# Minibinder substitutions against a Mortierellaceae superoxide dismutase domain protein

The target was a superoxide dismutase copper/zinc binding domain-containing protein from Mortierellaceae.

Target sequence: MVRNTFILSTLAALGCISMVLAQKPQTLEANVNTSGIKATFTFEPIDDSGDGAKVTINVVEGLTKKFAVLPKIGFEYHIHVKPAGPNNDCMATGGHLDPTNVGNAVCDPKTPEKCQEGDLSGKHGNLMPTEDGSIPEFSYVDKFIHFTGEASTITGRSVVIHNNGTKIACADILPQGESGSDSQRQSSITAGDSHTNGASADGRLSGNAVWMAMGTVGSGLMAGMMAL

Starting minibinder sequence: MTPEEQKDAAIYILDQLVKIIQNNLDRFTDEDREAASDVYEAFRGPLKYNRPIDPEELERLRQAFGSIENEEQQVQLVHEILAEAAQ

Backbone model:
Amino acid sequence: MVRNTFILSTLAALGCISMVLAQKPQTLEANVNTSGIKATFTFEPIDDSGDGAKVTINVVEGLTKKFAVLPKIGFEYHIHVKPAGPNNDCMATGGHLDPTNVGNAVCDPKTPEKCQEGDLSGKHGNLMPTEDGSIPEFSYVDKFIHFTGEASTITGRSVVIHNNGTKIACADILPQGESGSDSQRQSSITAGDSHTNGASADGRLSGNAVWMAMGTVGSGLMAGMMAL
Amino acid sequence: MTPEEQKDAAIYILDQLVKIIQNNLDRFTDEDREAASDVYEAFRGPLKYNRPIDPEELERLRQAFGSIENEEQQVQLVHEILAEAAQ
């Protein structure tokens, strides 16, 4: 009786301890390989708390000056709420990760605590295009992204690269090893499933639907003649 | 205009600029798109730092974009904006 009670209590305590110890976050990765854009985003926890990451970005190809809508502004990129999924559907990613409900306010990198948590380029700068479309690997620390918490975790969400509003490439944020497989599978499926060709959908329509900030201004856009 | 109305107008103008260029990339040279980047920063910079923007120019541009639905006129309006910014 005491041994069985101890075993049951021990198992329950081990279960609780295991859940606490499983809060140690692991490195996550998004492997973008769509529409001629190839890049890796790596999210390394800065400590065991699950708060903050060292973000490392390596753009192998695709972000050329010729492709950029605004080459001196470059490409924005964000964490989006939903995954692109097995079809690598950048439109399925929904809005920006914004658990603190910042909304459409302009992000000032001098006050990053007032930015959408998912607004990585707003906090840290856009991806600047180059002649060959590659960007040398670089890193920064973002203390406002999280590996835990249902509303705040970046795990299983997506990174989306924008050409000034238009979603041009994306990948899911997954544990290292899983991202590689998903990116390769996603790239194949997206290429095979491009009945709207990623370029035709992205080049003409993708930007229309993707920006919550544009959506807010969008109600003013059509009423822009009438909001005056 | 209130500061919030100025912000909304600036966001609207920037959104229209980008959409028109994106949908008509073959009609904007690399130099045009570099100038558009400078225009974009001229509107976005004041918003970030709460610097005043000329409300007459905001209202003019908001009305110009809002009254034009023809793609040719939209492209022409953007070219005119870029030409003015080069002054």
């Amino acid at each position: 009786m005491v041994r069985n009670t101890f075993i049951l209590s021990t198992l329950a305590a081990l279960g609780c301890i295991s859940m606490v110890l499983a809060q140690k976050p692991q490195t996550l990765e998004a492997n973008v390989n769509t529409s001629g854009i190839k890049a890796t985003f790596t999210f390394e926890p800065i400590d065991d708390s699950g708060d903050g990451a060292k973000v490392t970005i390596n753009v192998v190809e695709g972000l050329t000056k010729k492709f950029a809508v605004l080459p001196k502004i470059g490409f924005e990129y964000h964490i989006h709420v939903k995954p692109a999924g097995p079809n690598n559907d950048c439109m399925a990613t929904g809005g920006h990760l914004d658990p603190t409900n910042v909304g459409n306010a302009v992000c000032d990198p001098k006050t990053p605590e007032k930015c959408q948590e998912g607004d990585l380029s707003g906090k840290h700068g856009n991806l600047m295009p180059t002649e060959d479309g590659s960007i040398p690997e670089f890193s920064y620390v973002d203390k406002f992204i999280h590996f835990t918490g249902e509303a705040s975790t970046i795990t299983g969400r997506s990174v989306v690269i924008h050409n000034n509003g238009t979603k041009i490439a994306c990948a899911d944020i997954l544990p290292q090893g899983e991202s590689g497989s998903d990116s390769q599978r996603q790239s194949s499926i997206t290429a095979g499933d491009s009945h709207t060709n990623g370029a035709s959908a992205d080049g003409r329509l993708s930007g229309n639907a993707v920006w919550m900030a544009m959506g807010t201004v969008g109600s003013g856009l059509m009423a822009g003649m009438m909001a005056l | 205009m209130t500061p919030e109305e100025q912000k909304d107008a600036a966001i609207y103008i920037l959104d229209q600029l980008v959409k028109i260029i994106q949908n008509n990339l073959d009609r904007f040279t690399d130099e045009d798109r570099e100038a558009a980047s400078d225009v974009y920063e001229a509107f976005r910079g004041p918003l970030k730092y709460n610097r005043p923007i000329d409300p007459e120019e905001l209202e003019r541009l908001r009305q110009a974009f809002g009254s034009i639905e023809n793609e040719e006129q939209q492209v022409q309006l953007v070219h005119e904006i870029l030409a003015e910014a080069a002054q």

All structures and binding effects described here were computed, and only experiments could confirm them.

Trial 1. Met1 to Lys scored about level with the starting design, which remained the running best. Neither side chain at the binder's N-terminus made a lasting contact with the target. The binder settled a little differently, but a positive charge at this free end seemed to matter little.

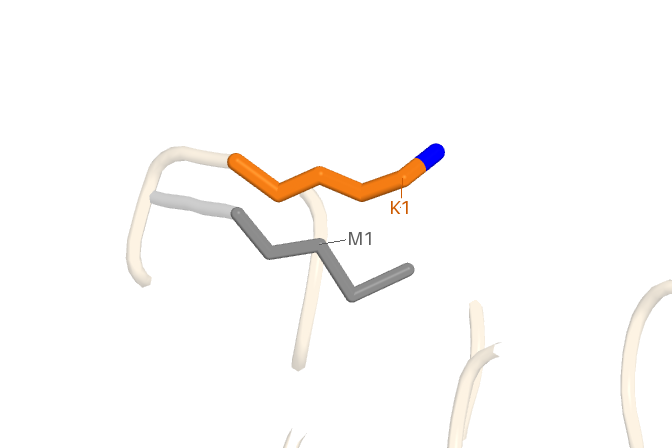
Met1 to Lys, with the old side chain in gray and the new one in orange; target residues are blue in the close-ups, though none was near enough to draw here. In every panel, a dashed line is a polar contact in that particular model; the text goes by what most predictions agree on, which may be fewer bonds.

Trial 2. Ile21 to Ser was predicted to diminish binding sharply and was not kept. Ile21, in the binder's first helix, had rested against Val69 in a target loop. With serine, no reliable binding arrangement emerged. A small polar side chain cannot cover a valine as isoleucine does, so the loss of hydrophobic contact was the likely cause.

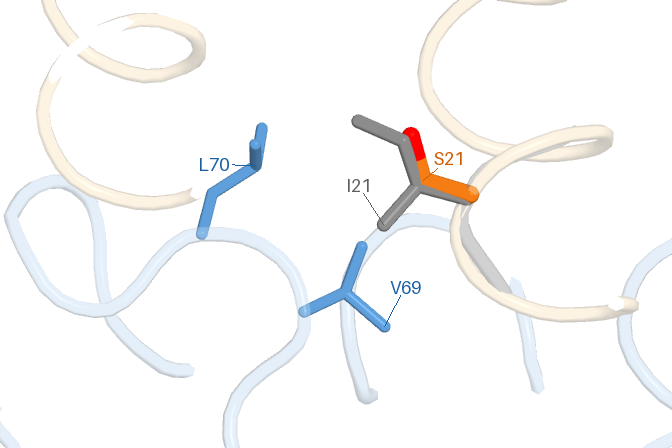
Ile21 to Ser, beside target Val69 and Leu70.

Trial 3. Arg33 to Phe scored far below the running best and was dropped. From the binder's second helix, Arg33 had hydrogen-bonded to the backbone of target Lys65 and Ala68 while lying against Val69 and Pro71. The phenylalanine variant could not be placed on the target with confidence. An aromatic ring offers nonpolar surface but no hydrogen-bond donors, which suggested that arginine's bonds to the backbone helped anchor the complex.

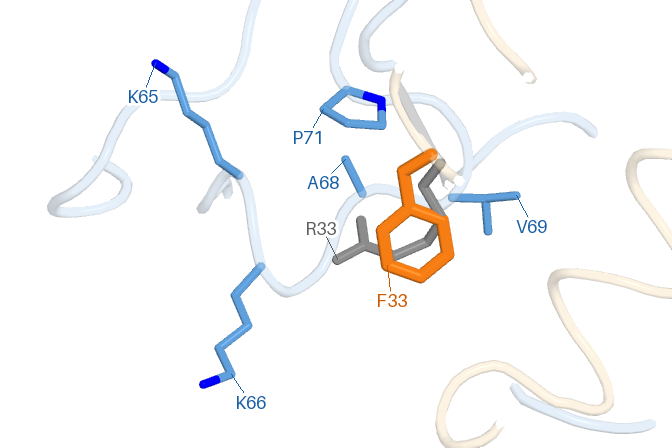
Arg33 to Phe, with target Lys65, Lys66, Ala68, Val69 and Pro71.

Trial 4. Ile68 to Pro was predicted to boost binding, and the variant became the running best. This binder loop position had no persistent contact with the target before or after, although the binder's placement moved somewhat. Proline restricts the backbone and may have steadied the loop, but the contacts did not explain the gain.

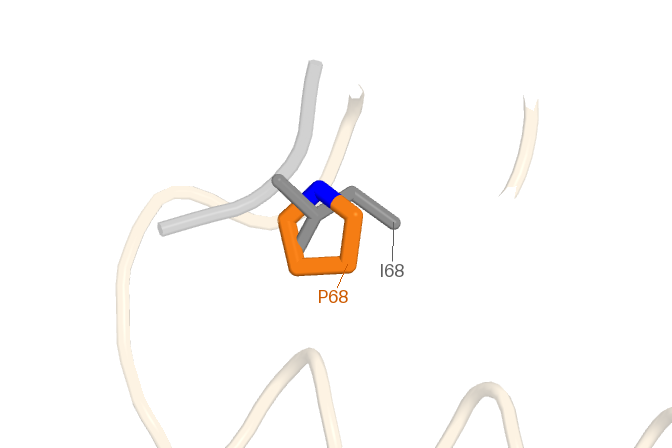
Ile68 to Pro, with no target residue close enough to show.

Trial 5. Pro55 to Ala was computed to be roughly neutral, leaving the running best unchanged. Both residues, in the binder's third helix, stayed clear of the target. Elsewhere, binder Ser37 lost a contact it had been making with target Ile73, apparently at little cost.

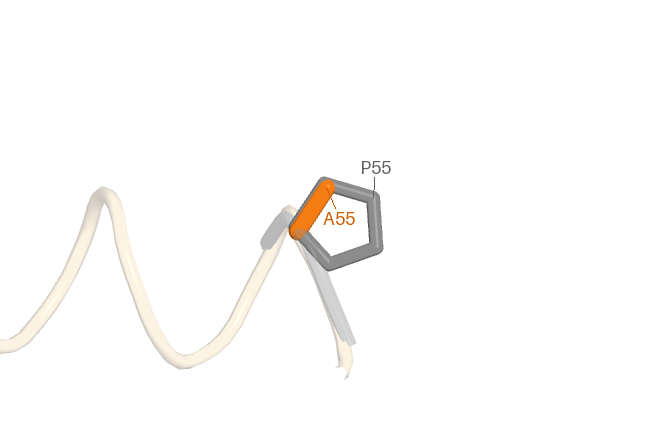
Pro55 to Ala, with no target residue in drawing range.

Trial 6. Ser37 to Gln was computed to be strongly unfavorable and was discarded. Ser37, in the binder's second helix, had hydrogen-bonded to the backbone of target Lys72 and touched Lys72 and Ile73. Glutamine kept both interactions with Lys72 but met Leu70 in place of Ile73. Other contacts rearranged as well. Binder Gln22 traded its hydrogen bond to target Thr166 for one to Asn163, and binder Leu25 reached target Phe67. Binder Arg33 lost its bond to the Lys65 backbone and its contact with Lys66. The longer side chain probably fitted poorly so close to the target loop and disturbed the neighboring anchors.

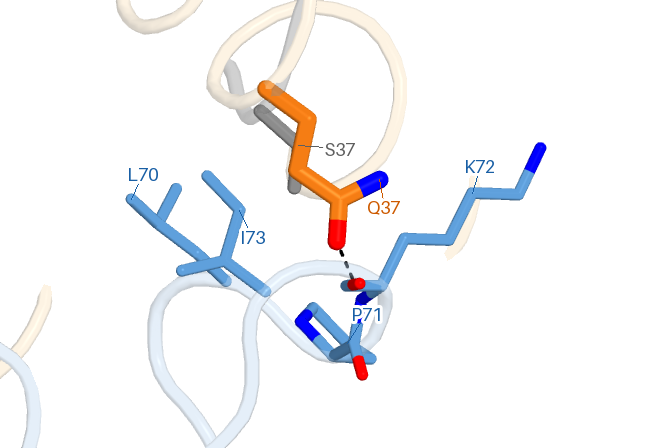
Ser37 to Gln, alongside target Leu70, Pro71, Lys72 and Ile73.

Trial 7. Glu41 to Thr scored about the same as the running best and was not adopted. Glu41, farther along the binder's second helix, had leaned on target Ile73, which the shorter threonine only grazed. Binder Ser37 also lost touch with Ile73. Neither these contacts nor the negative charge at position 41 appeared to contribute much.

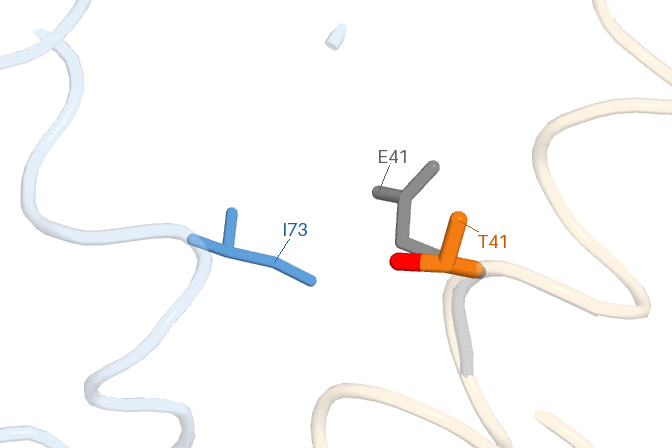
Glu41 to Thr, near target Ile73.

Trial 8. Val18 to Met scored well below the running best, a large drop, and was set aside. Val18, in the binder's first helix, had sat against target Asn164. Methionine touched both Asn164 and Leu70, and binder Gln22 gained a hydrogen bond to Asn164. However, the binder moved, separating its Ile21 from target Val69 and its Ser37 from target Ile73. The longer side chain may have pushed the helix out of position, costing a hydrophobic contact that trial 2 had suggested was important.

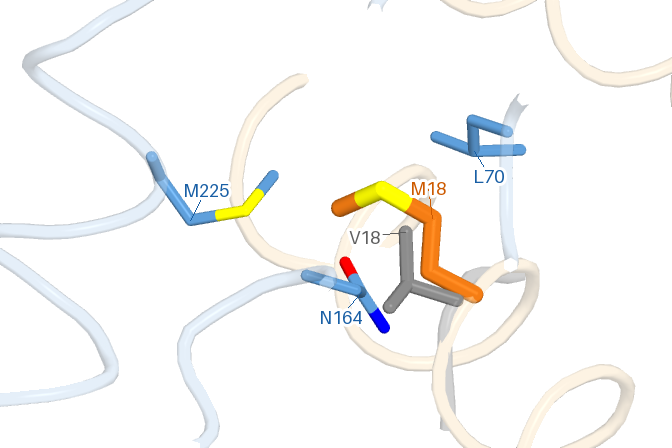
Val18 to Met, with target Leu70, Asn164 and Met225.

Trial 9. Glu34 to Gln was predicted to diminish binding, so the running best stood. Both side chains lay against target Lys72 from the binder's second helix, and binder Gln22 gained a hydrogen bond to the backbone of target Asn163. Glutamine has nearly the shape of glutamate but no charge. Although Glu34 had shown no salt bridge, its attraction to the positive lysine was plausibly what was lost.

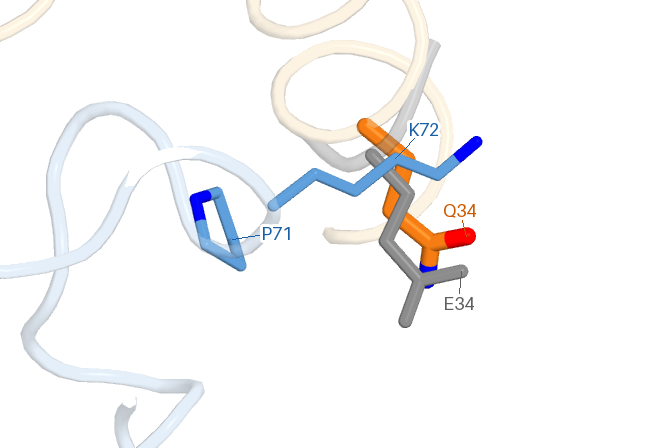
Glu34 to Gln, next to target Pro71 and Lys72.

Trial 10. Leu25 to Asn was computed to be highly unfavorable and was not carried forward. Leu25, in the loop after the binder's first helix, had joined Ile21 in covering target Val69. The asparagine variant yielded no dependable model of the complex. A polar amide was presumably a poor partner for this nonpolar patch, much as serine had been at position 21.

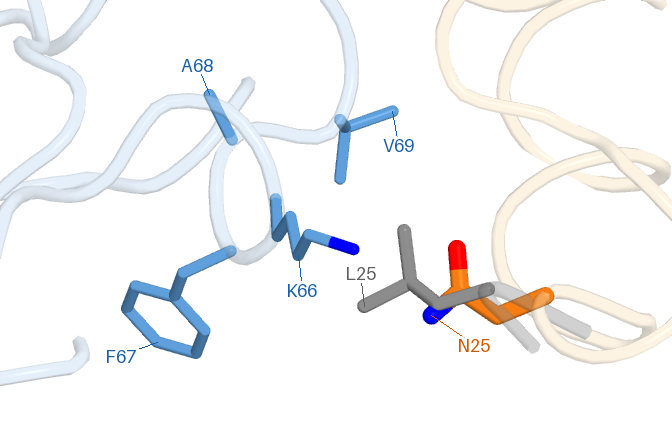
Leu25 to Asn, with target Lys66, Phe67, Ala68 and Val69.

Trial 11. Glu34 to Lys was predicted to diminish binding greatly and was rejected. The new lysine still touched target Lys72, as the glutamate had, but the binder's position changed somewhat. Repulsion between the positive side chains was a reasonable explanation. Together with trial 9, this gave an order consistent with electrostatics: negative was favored over neutral, and neutral over positive.

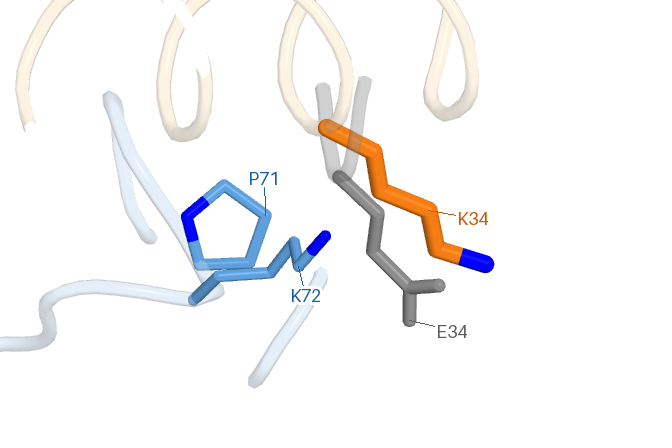
Glu34 to Lys, next to target Pro71 and Lys72.

Trial 12. Val18 to Thr scored above the running best and replaced it, joining Pro68 in the binder. Threonine kept valine's contact with target Asn164, added a hydrogen bond to it and also touched Leu70. Binder Gln22 gained a bond to Asn164, while binder Ser37 lost contact with target Ile73. The Leu70 contact and the Gln22 bond had also appeared with methionine, so they were not enough in themselves. Threonine's advantage probably lay in offering a hydroxyl to the asparagine while remaining valine-sized, with binder Ile21 still on target Val69.

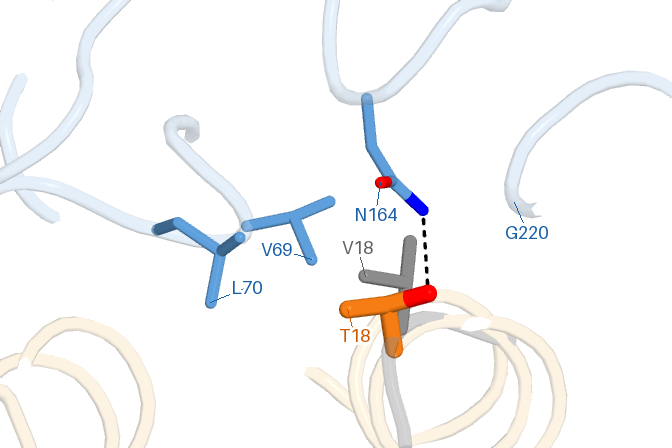
Val18 to Thr, with target Val69, Leu70, Asn164 and Gly220.

Trial 13. Leu25 to Met was computed to be favorable and was carried forward in the new running best, along with Thr18 and Pro68. Like leucine, methionine rested on target Val69, with some adjustment in how the binder sat. No new partner accounted for the improvement. Unlike the asparagine of trial 10, methionine preserved the nonpolar character of the position, and its flexible chain may have fitted the valine more comfortably.

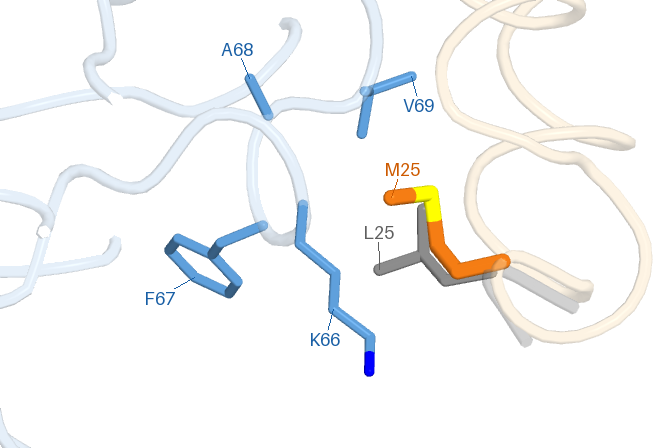
Leu25 to Met, with target Lys66, Phe67, Ala68 and Val69.

Trial 14. Leu47 to Gln scored below the running best and was not retained. Neither residue at this position in the binder's second helix held a consistent contact with the target, yet the variant docked in a different arrangement. Leucine may have supported the binder's own fold, but the contacts left the result unexplained.

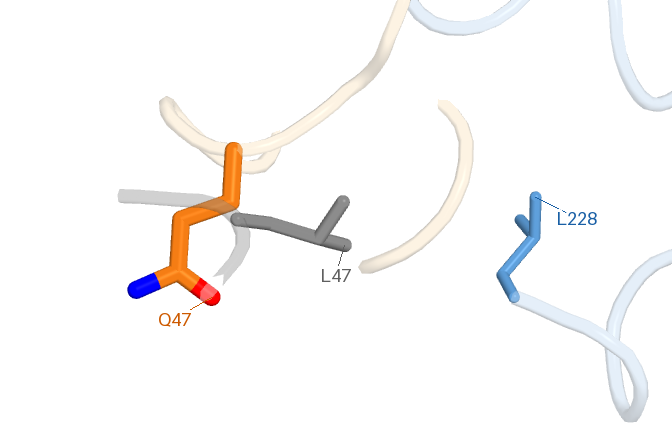
Leu47 to Gln, near target Leu228.

Trial 15. Ser37 to Thr was predicted to diminish binding severely, and serine was kept. Threonine touched target Lys72 and Ile73 but lacked serine's hydrogen bond to the Lys72 backbone. The binder moved, and its Asp38 no longer lay against Lys72, nor its Glu41 against Ile73. Glutamine had kept the backbone bond and also fared badly, so limited space was the explanation that best fitted both variants. Even an added methyl group seemed too much.

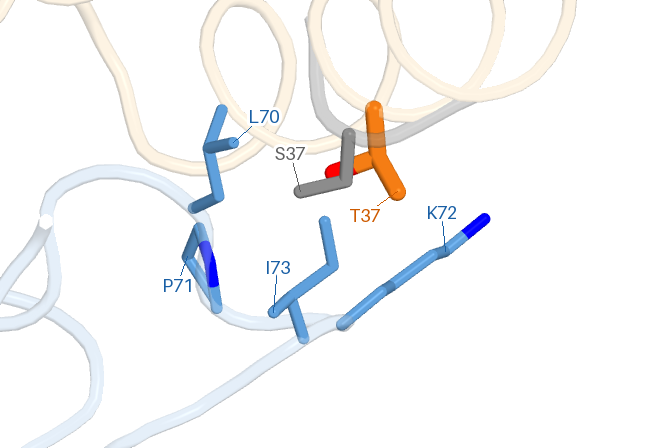
Ser37 to Thr, alongside target Leu70, Pro71, Lys72 and Ile73.

The best design overall came from trial 13 and combined Ile68 to Pro, Val18 to Thr and Leu25 to Met. It scored far above the starting design, and its interface was predicted with confidence.

Final minibinder sequence: MTPEEQKDAAIYILDQLTKIIQNNMDRFTDEDREAASDVYEAFRGPLKYNRPIDPEELERLRQAFGSPENEEQQVQLVHEILAEAAQ

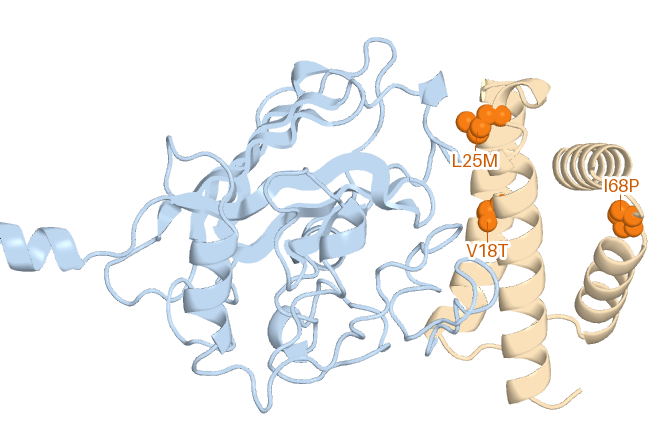
The final complex, with the target in pale blue, the binder in pale orange and the side chains that differ from the start as orange spheres.

The predictions favored a binder that gripped the target loop from Ala68 to Ile73 with both nonpolar contacts and backbone hydrogen bonds. Target Val69 called for hydrophobic cover from binder Ile21 and Met25. Binder Arg33 bonded to the backbone of Lys65 and Ala68, and a small serine at position 37 bonded to that of Lys72. The Lys72 side chain suited acidic neighbors, with binder Glu34 beside it and Asp38 forming a salt bridge. Target Asn164 favored a compact hydrogen-bonding partner in Thr18, accompanied by binder Gln22, which also bonded to target Thr166.

Further contacts joined binder Tyr40 to target Leu70 and Ile73, binder Lys48 to target Val106, and binder Ile11 to target Met226. These positions, like 22 and 38, were never varied, so their preferences remained untested. Away from direct contact, the predictions favored proline at binder position 68 and leucine at 47, while positions 1, 41 and 55 tolerated the substitutions tried. They argued against small polar residues at 21 or 25, phenylalanine in place of Arg33, a neutral or especially a positive residue at 34, a long side chain at 18, and anything larger than serine at 37.